Mutating an antibody against a Sorangium cellulosum 23S rRNA-like protein

Target sequence: MSNTDRPLLDHENLDAYRVAIEFLALSVQLLEEIPKERRELRLQLERAAMSLPLNIAEGAGKPSPADRARYHGIARGSAMECATLLDVSRIMGVVQSKDVEQGKRLLSRLAAMLTRMCR

Starting antibody Fv: VH: EVQLVESGPALVKPTQTLTLTCSFSGFSLSTEVLGISWIRQPPGKALEWLALILLAEYINYITYSSSLKTRLTISKDTSKSQVVLTMTNMDPVDTATYYCARRPFSLEYLVILFDLWGRGTLVTVSS VL: QPVLTQPPSASGTPGQRVTISCSGSSSYMGRVAVSWYQQVPGTAPKLLIYGNNQRPSGVPDRFSGSKSATSASLAISGLQSEDEADYYCAAGPGEFSLKAVFGGGTKLTVL

Here is the predicted structure of the unmutated complex.
């Protein structure tokens, strides 16, 4: 690997990164609607959603396949956590079901991409 | 060439609805732009953010200035590379130069607010 | 909505260093990154600084930014007559938001 290797966002990395950024934008919208007294829920959703694009970008910049797979695995774990937090938010009645379904479609797409990228 | 161009009427009468179009070109919608905002500036006064619409593939995300949200509607037509802002019930105090600006697609999108601005279009509201 | 406060004016002579401040509450400033815009009279704003201290390509290194717990600063070293402009700070409203807030602007005069 050369010192000139910036993150080469190949087709799969760029697609996954785009989905993660769009999920992050949806999460910003949801956080505006979730009551401030739900501090732990808000903090966990914020952290998990931010972890998605950051770990995808970090993995894309790694020279070894094993390192890349590790970061993509972390991102996939965060995607599963986001899905759970959306379900919790719906059960608590603090978000609309349509937003949960939209978010879970994005997360399902992202998880599939990340699974292929871990192999 | 990368650019944003605002278009719309130079003169609007009080109570009318303003419609502004931001036409953009020269950059990839999937890799270089997260969204388009509108910002206005009354003559001799400060910049005021109005609205953001994401040019997202999978979601529709729109947000407005809290003080103006009941008067604003923003929409997009990505096939025409356009974003449209409407503002209802115009008043002489709404006289301003109206800018559209790009929010870039990057890891730092929460940090980079606007990296490219149009030249602006002056809208005067008077009878 | 949070407020970013700037002095209405600043001045300096050619060759000097000037600093323009942008203040907010400590809770807000600690959660946001600040951008700076230059607006030469009759023109659109231009991005000078993002992420508190990052310069985009094409911005001279005599422009620099910094941030503390309650304020952000834009510094212009080696002041030149073409630096006479209005300068705005901007940031999100906090709480993980895609909205934006501008400071009131600072008119810089080069004497």
């Amino acid at each position: 690997m050369s010192n000139t290797d910036r993150p080469l966002l190949d087709h799969e990395n760029l697609d996954a990164y785009r989905v993660a950024i769009e999920f992050l934008a949806l999460s910003v919208q949801l956080l505006e609607e979730i009551p401030k007294e739900r501090r732990e829920l808000r903090l966990q959703l914020e952290r998990a959603a931010m972890s998605l694009p950051l770990n995808i970008a970090e993995g894309a910049g790694k020279p070894s396949p094993a390192d890349r797979a590790r970061y993509h695995g972390i991102a996939r774990g965060s995607a599963m956590e986001c899905a759970t937090l959306l379900d919790v938010s719906r059960i608590m009645g603090v978000v609309q079901s349509k937003d949960v379904e939209q978010g879970k479609r994005l997360l399902s797409r992202l998880a599939a991409m990340l699974t292929r990228m871990c192999r | 060439e990368v650019q944003l161009v605002e278009s719309g009427p130079a003169l609007v009468k009080p109570t009318q609805t303003l419609t502004l179009t931001c036409s953009f070109s020269g950059f990839s919608l999937s890799t270089e732009v997260l969204g388009i905002s509108w910002i206005r500036q009354p003559p001799g006064k400060a910049l005021e953010w109005l609205a953001l619409i994401l040019l997202a593939e999978y979601i529709n995300y729109i947000t407005y200035s809290s003080s103006l949200k009941t008067r604003l509607t923003i929409s997009k037509d990505t096939s025409k590379s356009q974003v449209v802002l409407t503002m209802t019930n115009m008043d002489p105090v709404d006289t301003a130069t109206y800018y559209c600006a790009r929010r870039p697609f990057s890891l730092e999108y929460l940090v980079i607010l606007f990296d490219l601005w149009g030249r602006g279009t002056l809208v005067t509201v008077s009878s | 909505q949070p407020v970013l406060t700037q002095p209405p004016s600043a001045s300096g002579t050619p060759g000097q260093r000037v600093t323009i401040s942008c203040s907010g509450s400590s809770s807000y400033m600690g959660r946001v990154a600040v951008s700076w815009y230059q607006q030469v009279p009759g023109t659109a704003p231009k991005l000078l600084i993002y992420g508190n201290n990052q310069r985009p390509s094409g911005v001279p290194d005599r422009f620099s930014g910094s941030k503390s717990a309650t304020s952000a600063s834009l510094a212009i070293s080696g002041l030149q007559s073409e630096d006479e402009a209005d300068y705005y700070c901007a940031a999100g409203p906090g709480e993980f938001s895609l909205k934006a807030v501008f400071g009131g602007g600072t008119k810089l005069t080069v004497l």

The site was a mostly helical surface of the 23S rRNA-like protein. The antibody's CDR-H1 lay by target Leu14 and Arg18, CDR-H2 around Glu22, CDR-H3 by Tyr17, and CDR-L3 on a largely hydrophobic patch around Val28. Antibody residues are marked VH or VL and numbered sequentially along each chain; unmarked residues are the target's. Every structure and outcome here was computed, and none was measured. Each design was built on the incumbent, the best design up to that point.

The first design was VH Ile59Asn/Tyr109Trp/Leu110Asp. VH Ile59 had touched Glu22, Gln102 and Leu106, VH Tyr109 had rested on Ile21 and Leu24, and VH Leu110 had grazed Met50. Predicted binding was far inferior to the incumbent's. No reliable pose emerged, though trading two hydrophobic side chains for polar ones may have contributed.

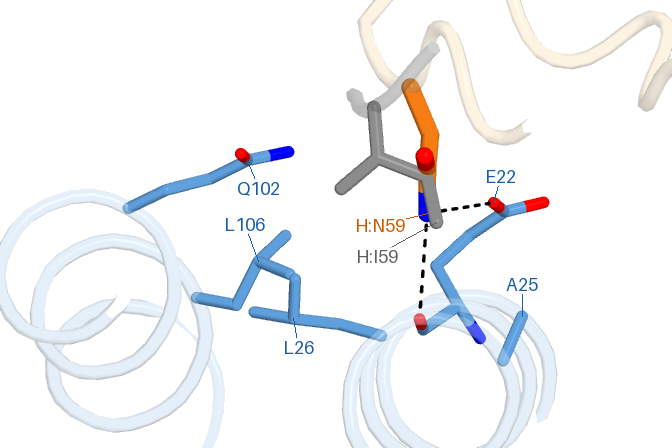
VH Ile59Asn near Glu22, Gln102 and Leu106, with the old side chain gray, the new one orange and target residues blue. Here and below, any dashes link polar atoms that lie close in one sampled model; a bond that most other predictions lack is treated as absent in the text.

Next came VH Asn60Lys/Val111Pro with VL Met29Ile, at positions lacking steady target contact. Against the incumbent, it was computed to be much weaker. Its placement was uncertain, so contacts offer no explanation; proline might have distorted CDR-H3.

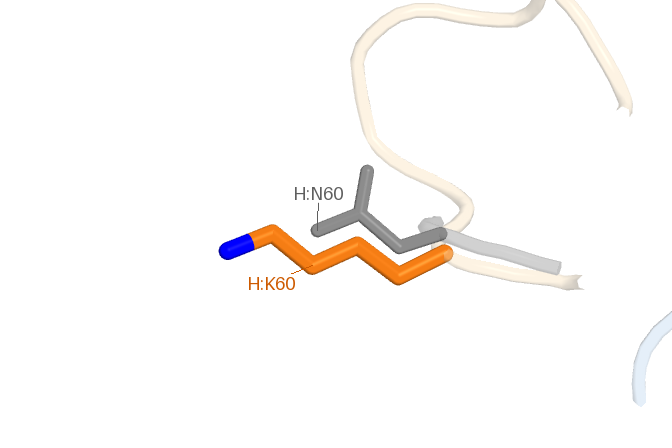
VH Asn60Lys, superimposed on the earlier pose, with no target residue close enough to draw.

VH Ala56Arg/Leu107Arg replaced an alanine against Glu22 and a leucine against Tyr17, Pro53 and Ala57. The predicted advantage went heavily to the incumbent. The model could not settle on a complex. Arginine might suit Glu22, but a long, charged side chain seems a poor match for the leucine's nonpolar neighbors.

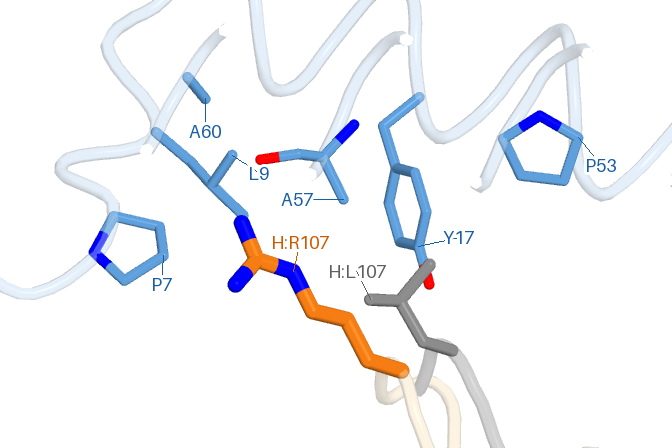
VH Leu107Arg, superimposed on the earlier pose, near Tyr17, Pro53 and Ala57.

VH Ala56Leu with VL Phe96Leu changed the same alanine and a ring touching Leu24, Val28, Leu31, Glu46 and Met50. The modeled binder was superior and became the incumbent. Both leucines kept their predecessors' partners, and VL Leu96 added a backbone hydrogen bond to Glu46. CDR-H2 gained contacts with Ala25, Val28 and Gln29 while loosening at Val19 and Arg109. The loop may have seated better, though neither mutation was tested alone.

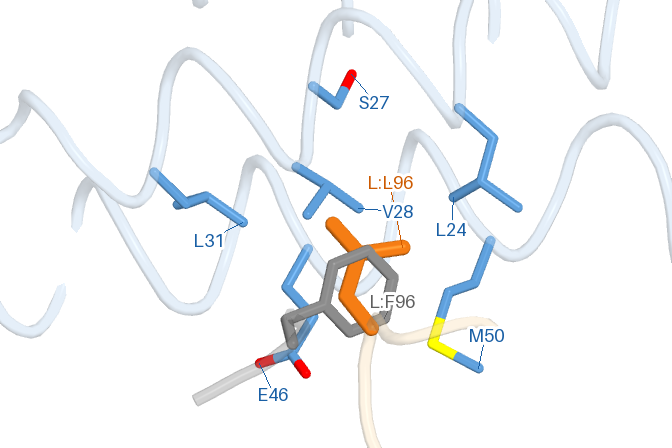
VL Phe96Leu among Leu24, Val28, Leu31, Glu46 and Met50.

In VH Tyr61His/Ser106Gln/Leu110Ser, the tyrosine had lain on Ala25 and Val28, the serine had brushed Tyr17, and the leucine had met Leu54. Compared with the incumbent, expected binding was far weaker. No dependable pose formed, perhaps because polar groups now faced hydrophobic surface.

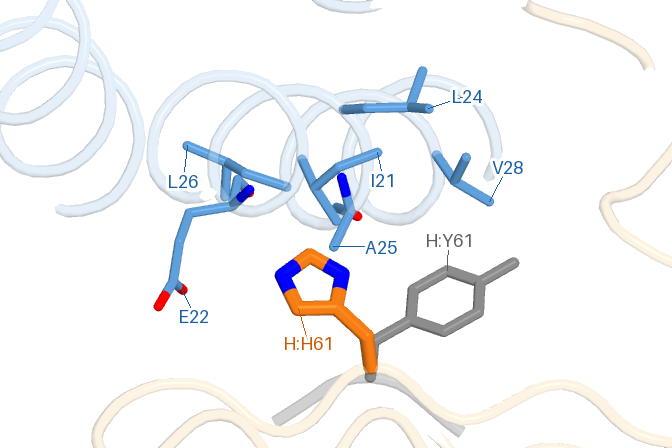
VH Tyr61His, superimposed on the earlier pose, near Ala25 and Val28.

VH Tyr61Trp with VL Glu95Tyr altered that tyrosine and a glutamate at the fringe of Glu46. The incumbent held a large predicted advantage. The variant's position was unresolved, leaving crowding by the bigger side chains as only a guess.

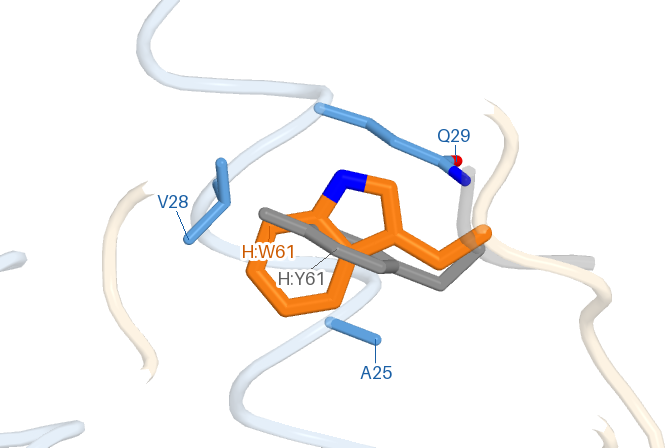
VH Tyr61Trp beside Ala25, Val28 and Gln29.

VH Ser30Asp changed a residue with a backbone hydrogen bond to Arg18. In modeled binding it was on par with the incumbent, which stayed. The bond survived and VH Tyr58 regained contact with Arg109, but no salt bridge to Arg18 appeared. A backbone interaction probably cares little which of these side chains is attached.

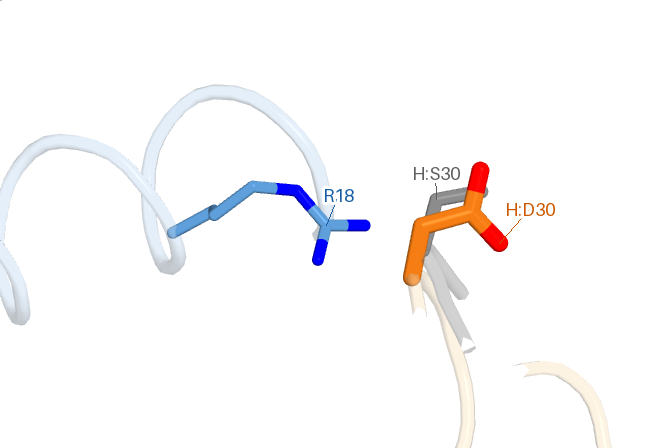
VH Ser30Asp beside Arg18.

VH Leu56Phe/Ile59Leu/Leu107Ile exchanged hydrophobic residues that touched, respectively, Glu22; the surface around Ala25, Leu26 and Leu106; and Asn13, Leu14, Tyr17 and Ala57. It was predicted to be much weaker than the incumbent. No convincing complex resulted, suggesting that shape mattered as well as hydrophobicity.

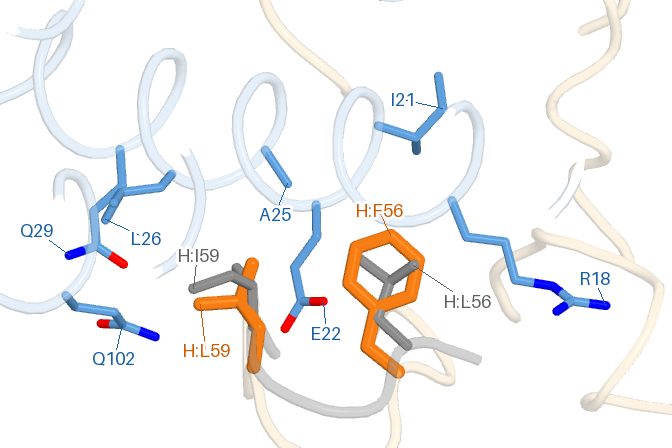
VH Ile59Leu and Leu56Phe near Glu22, Ala25 and Leu26.

VH Leu55Ile/Ile59Thr/Tyr61Gly combined a noncontacting position with the two CDR-H2 residues covering Ala25, Leu26 and Val28. The computed result was a tie, and the incumbent stayed. VH Thr59 added a hydrogen bond to Glu22, while VH Gly61 only skimmed Gln29. The antibody shifted, gaining contacts at Tyr17, Ile21 and Arg109 and shedding others, which may have offset the lost packing.

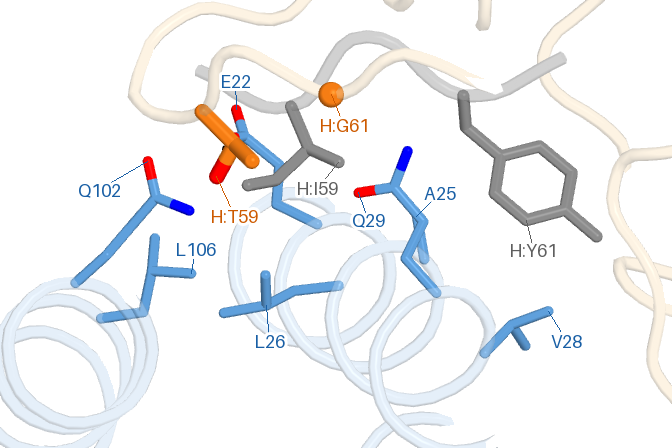
VH Ile59Thr and Tyr61Gly near Glu22, Ala25, Val28 and Gln29.

VH Ile59Tyr with VL Leu98Phe changed that isoleucine again, along with a leucine that no longer held the target steadily. Predicted binding was superior, making this the incumbent. VH Tyr59 kept the backbone bond to Glu22 and lay against Ala25, Leu26 and Gln102, while VL Phe98 reached Ala25 and Val28. Covering this exposed helix face with rings plausibly outweighed lost hydrogen bonds to Gln29 and Arg109.

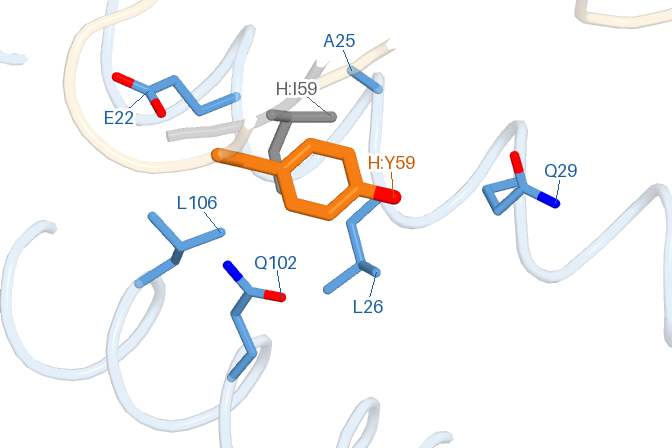
VH Ile59Tyr near Glu22, Ala25, Leu26, Gln29 and Gln102.

VH Tyr61Leu with VL Phe98Ala replaced both rings touching Ala25 and Val28. Against the incumbent, the prediction was far weaker. No trustworthy pose was found; thinning the cover on that patch from both chains may have been too much.

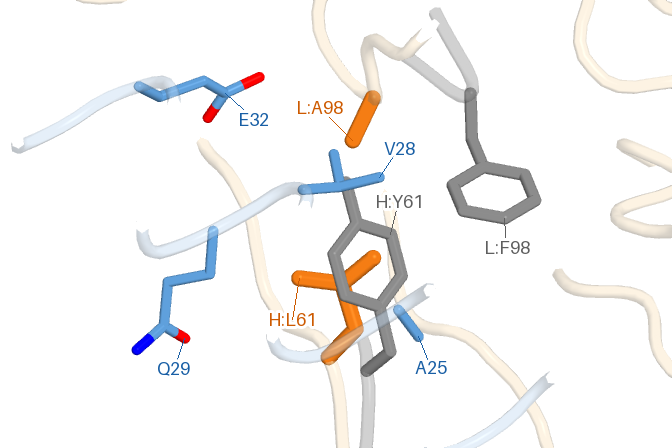
VH Tyr61Leu and VL Phe98Ala near Ala25, Val28 and Gln29.

VH Ile112Val trimmed a CDR-H3 residue with no steady target contact. The modeled advantage went to the variant, the new incumbent. Valine made no steady contact either, so the interface does not explain the gain; an effect on loop shape is possible.

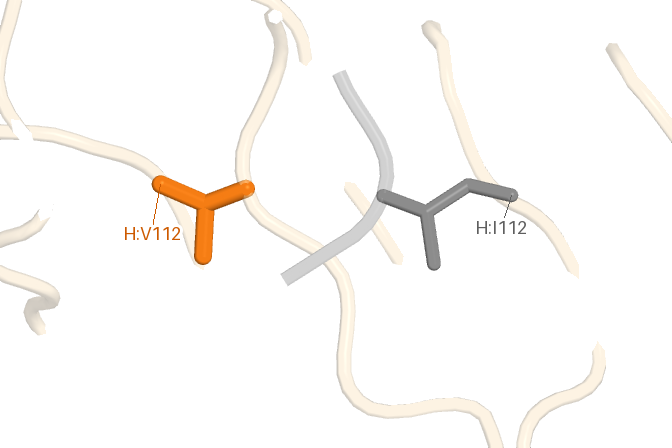
VH Ile112Val, with the two designs superimposed and no target residue close enough to draw.

Then came VH Phe105Ile with VL Gln54Lys/Leu96Phe. By now VH Phe105 rested on Ile21, VL Gln54 was clear of the target, and VL Leu96 touched only Val28 and Glu46. Expected binding was superior, and the design took over as incumbent. VL Phe96 recovered Leu24, Leu31 and Met50, whereas VH Ile105 just grazed Ile21 and VL Lys54 stayed clear. VH Ile62 gained a backbone bond to Gln29, and VH Leu110 met Leu24. Fuller hydrophobic packing is a plausible cause, although leucine at VL 96 had also been part of an improvement.

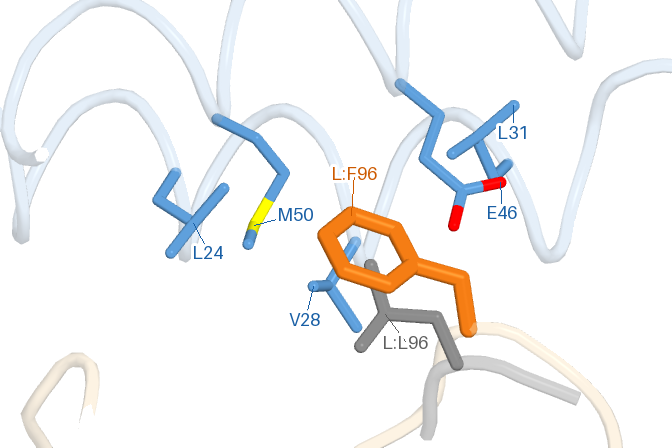
VL Leu96Phe among Leu24, Val28, Leu31, Glu46 and Met50.

VH Leu56Ala/Tyr59Ile restored two starting residues, replacing the leucine on Glu22 and a tyrosine that covered Ala25, Leu26 and Gln102 and now hydrogen-bonded to Gln29. It was computed to be much weaker than the incumbent. Both replacements touched Glu22, but the pose moved, and the Gln29 bonds from VH 59 and VH 62 vanished. The larger residues had probably helped hold CDR-H2 in place.

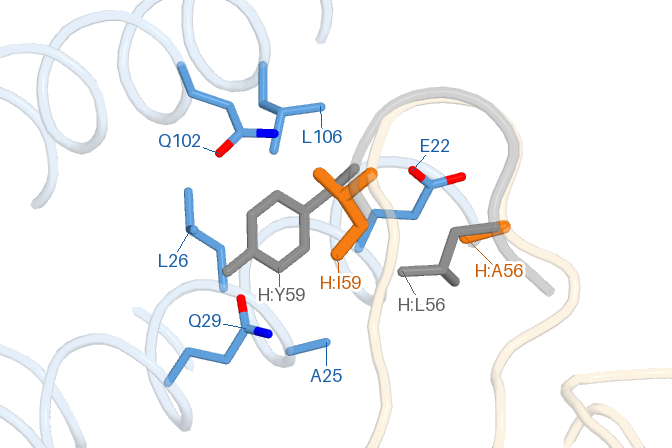
VH Tyr59Ile and Leu56Ala near Glu22, Ala25, Leu26 and Gln29.

VH Tyr59Ile/Leu107Pro changed the same tyrosine and a leucine that touched Tyr17, Pro53 and Leu54, with a backbone bond to Tyr17. The predicted advantage lay with the incumbent. VH Ile59 reached Leu106, but both Gln29 bonds disappeared again, and VH Pro107, which lacks a backbone NH, touched only Ala57. New contacts elsewhere, including a salt bridge from VH Glu32 to Arg6, apparently did not compensate.

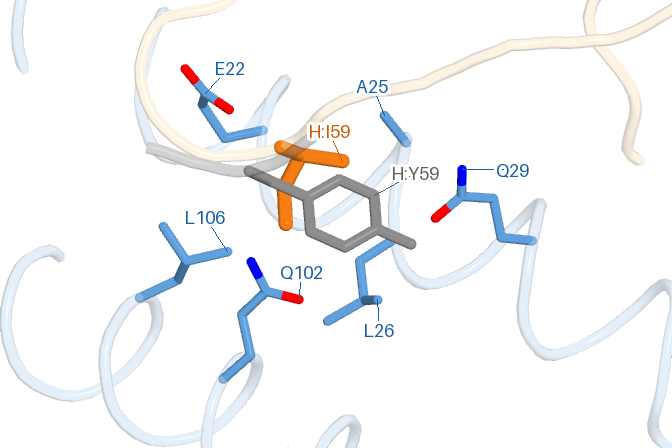
VH Tyr59Ile near Glu22, Leu26, Gln29 and Leu106.

VH Ser30Asp/Tyr59Ser/Tyr109Ala altered the serine bonded to Arg18, the tyrosine bonded to Gln29, and a tyrosine that had drifted out of contact. Modeled binding was far inferior to the incumbent's. VH Asp30 kept its backbone bond and VH Ala109 brushed Ile21 and Leu24. VH Ser59 hydrogen-bonded to Glu22 but gave up the ring's packing and the Gln29 bond, while VH Leu107 slipped from Pro53. Since VH Ser30Asp alone had been neutral earlier, the lost rings are likelier causes.

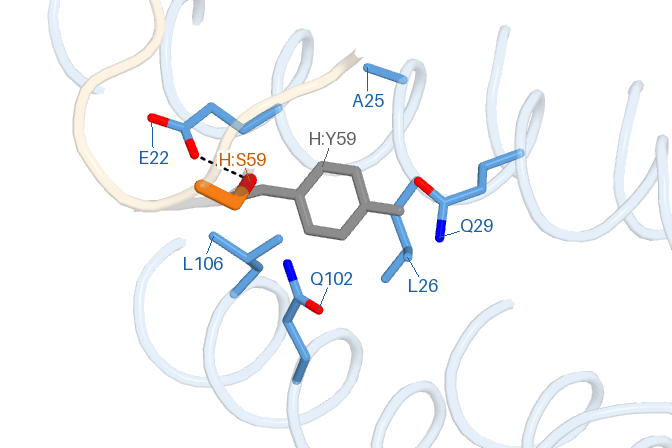
VH Tyr59Ser near Glu22, Ala25, Leu26 and Gln29.

VH Leu107Ile with VL Phe98Leu replaced the leucine on Tyr17, Pro53 and Leu54 and the ring on Ala25 and Val28. Against the incumbent, it was predicted to be far weaker. The antibody shifted: VH Ile107 lay instead against Asp5, Arg6 and Pro7, VL Leu98 kept only Ala25, and VH Tyr61 also left Val28. Branching nearer the backbone at VH 107, a shorter reach at VL 98, or both may have unseated it.

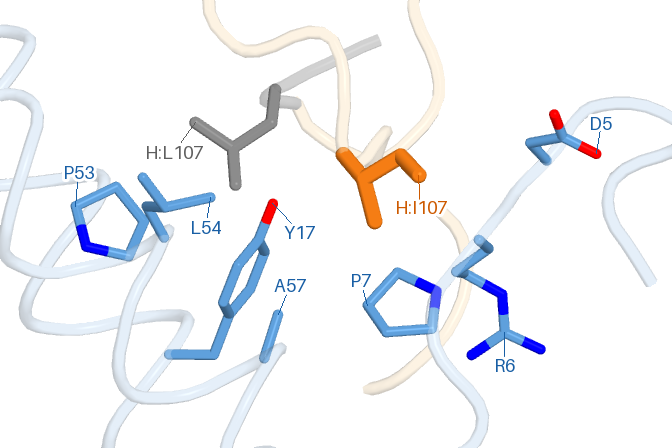
VH Leu107Ile with Asp5, Arg6, Pro7, Tyr17, Pro53 and Leu54.

The best design overall carried VH Ala56Leu/Ile59Tyr/Phe105Ile/Ile112Val and VL Gln54Lys/Leu98Phe, with VL Phe96 back as it began. It was predicted to bind far better than the start, through a confidently modeled interface.

Final antibody Fv: VH: EVQLVESGPALVKPTQTLTLTCSFSGFSLSTEVLGISWIRQPPGKALEWLALILLLEYYNYITYSSSLKTRLTISKDTSKSQVVLTMTNMDPVDTATYYCARRPISLEYLVVLFDLWGRGTLVTVSS VL: QPVLTQPPSASGTPGQRVTISCSGSSSYMGRVAVSWYQQVPGTAPKLLIYGNNKRPSGVPDRFSGSKSATSASLAISGLQSEDEADYYCAAGPGEFSFKAVFGGGTKLTVL

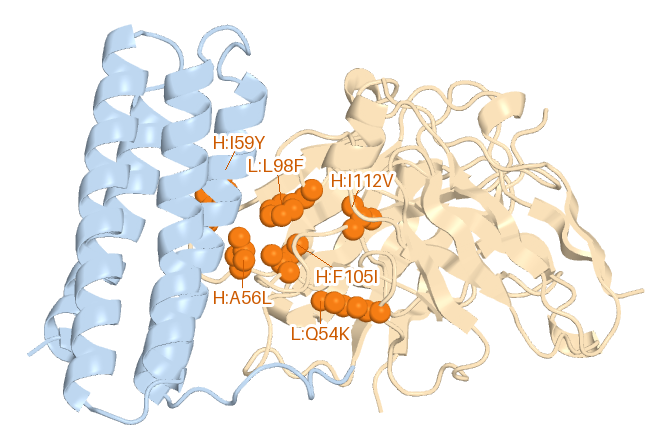
The final complex, with the target pale blue, the antibody pale orange and side chains differing from the start as orange spheres.

For this target, the predictions favor broad hydrophobic cover of the helix face around Leu24, Ala25 and Val28, edged by hydrogen bonds. That means tyrosine at VH 59, reaching Leu26 and Gln29, and phenylalanine at VL 98, over Ala25 and Val28. VL 96 suits a large hydrophobic residue, with phenylalanine spanning Leu24, Leu31 and Met50 in the best design. Leucine is favored at VH 56, against Glu22, and at VH 107, among Tyr17, Pro53 and Leu54. Around these, the final model had backbone bonds from CDR-H1 to Arg18 and from CDR-H2 to Glu22, VH Tyr58 against Leu106 and Arg109, and salt bridges from VL Glu95 to Lys36 and Arg42.

The predictions discourage replacing VH Leu107, even with isoleucine, shrinking VH Tyr59 or VL Phe98, and putting polar residues at VH 110, beside Leu24 and Met50. Tyrosine looks safest at VH 61, although one design with glycine there broke even. Most of these preferences come from mutations made together, so they are firmer for the combinations than for any single residue.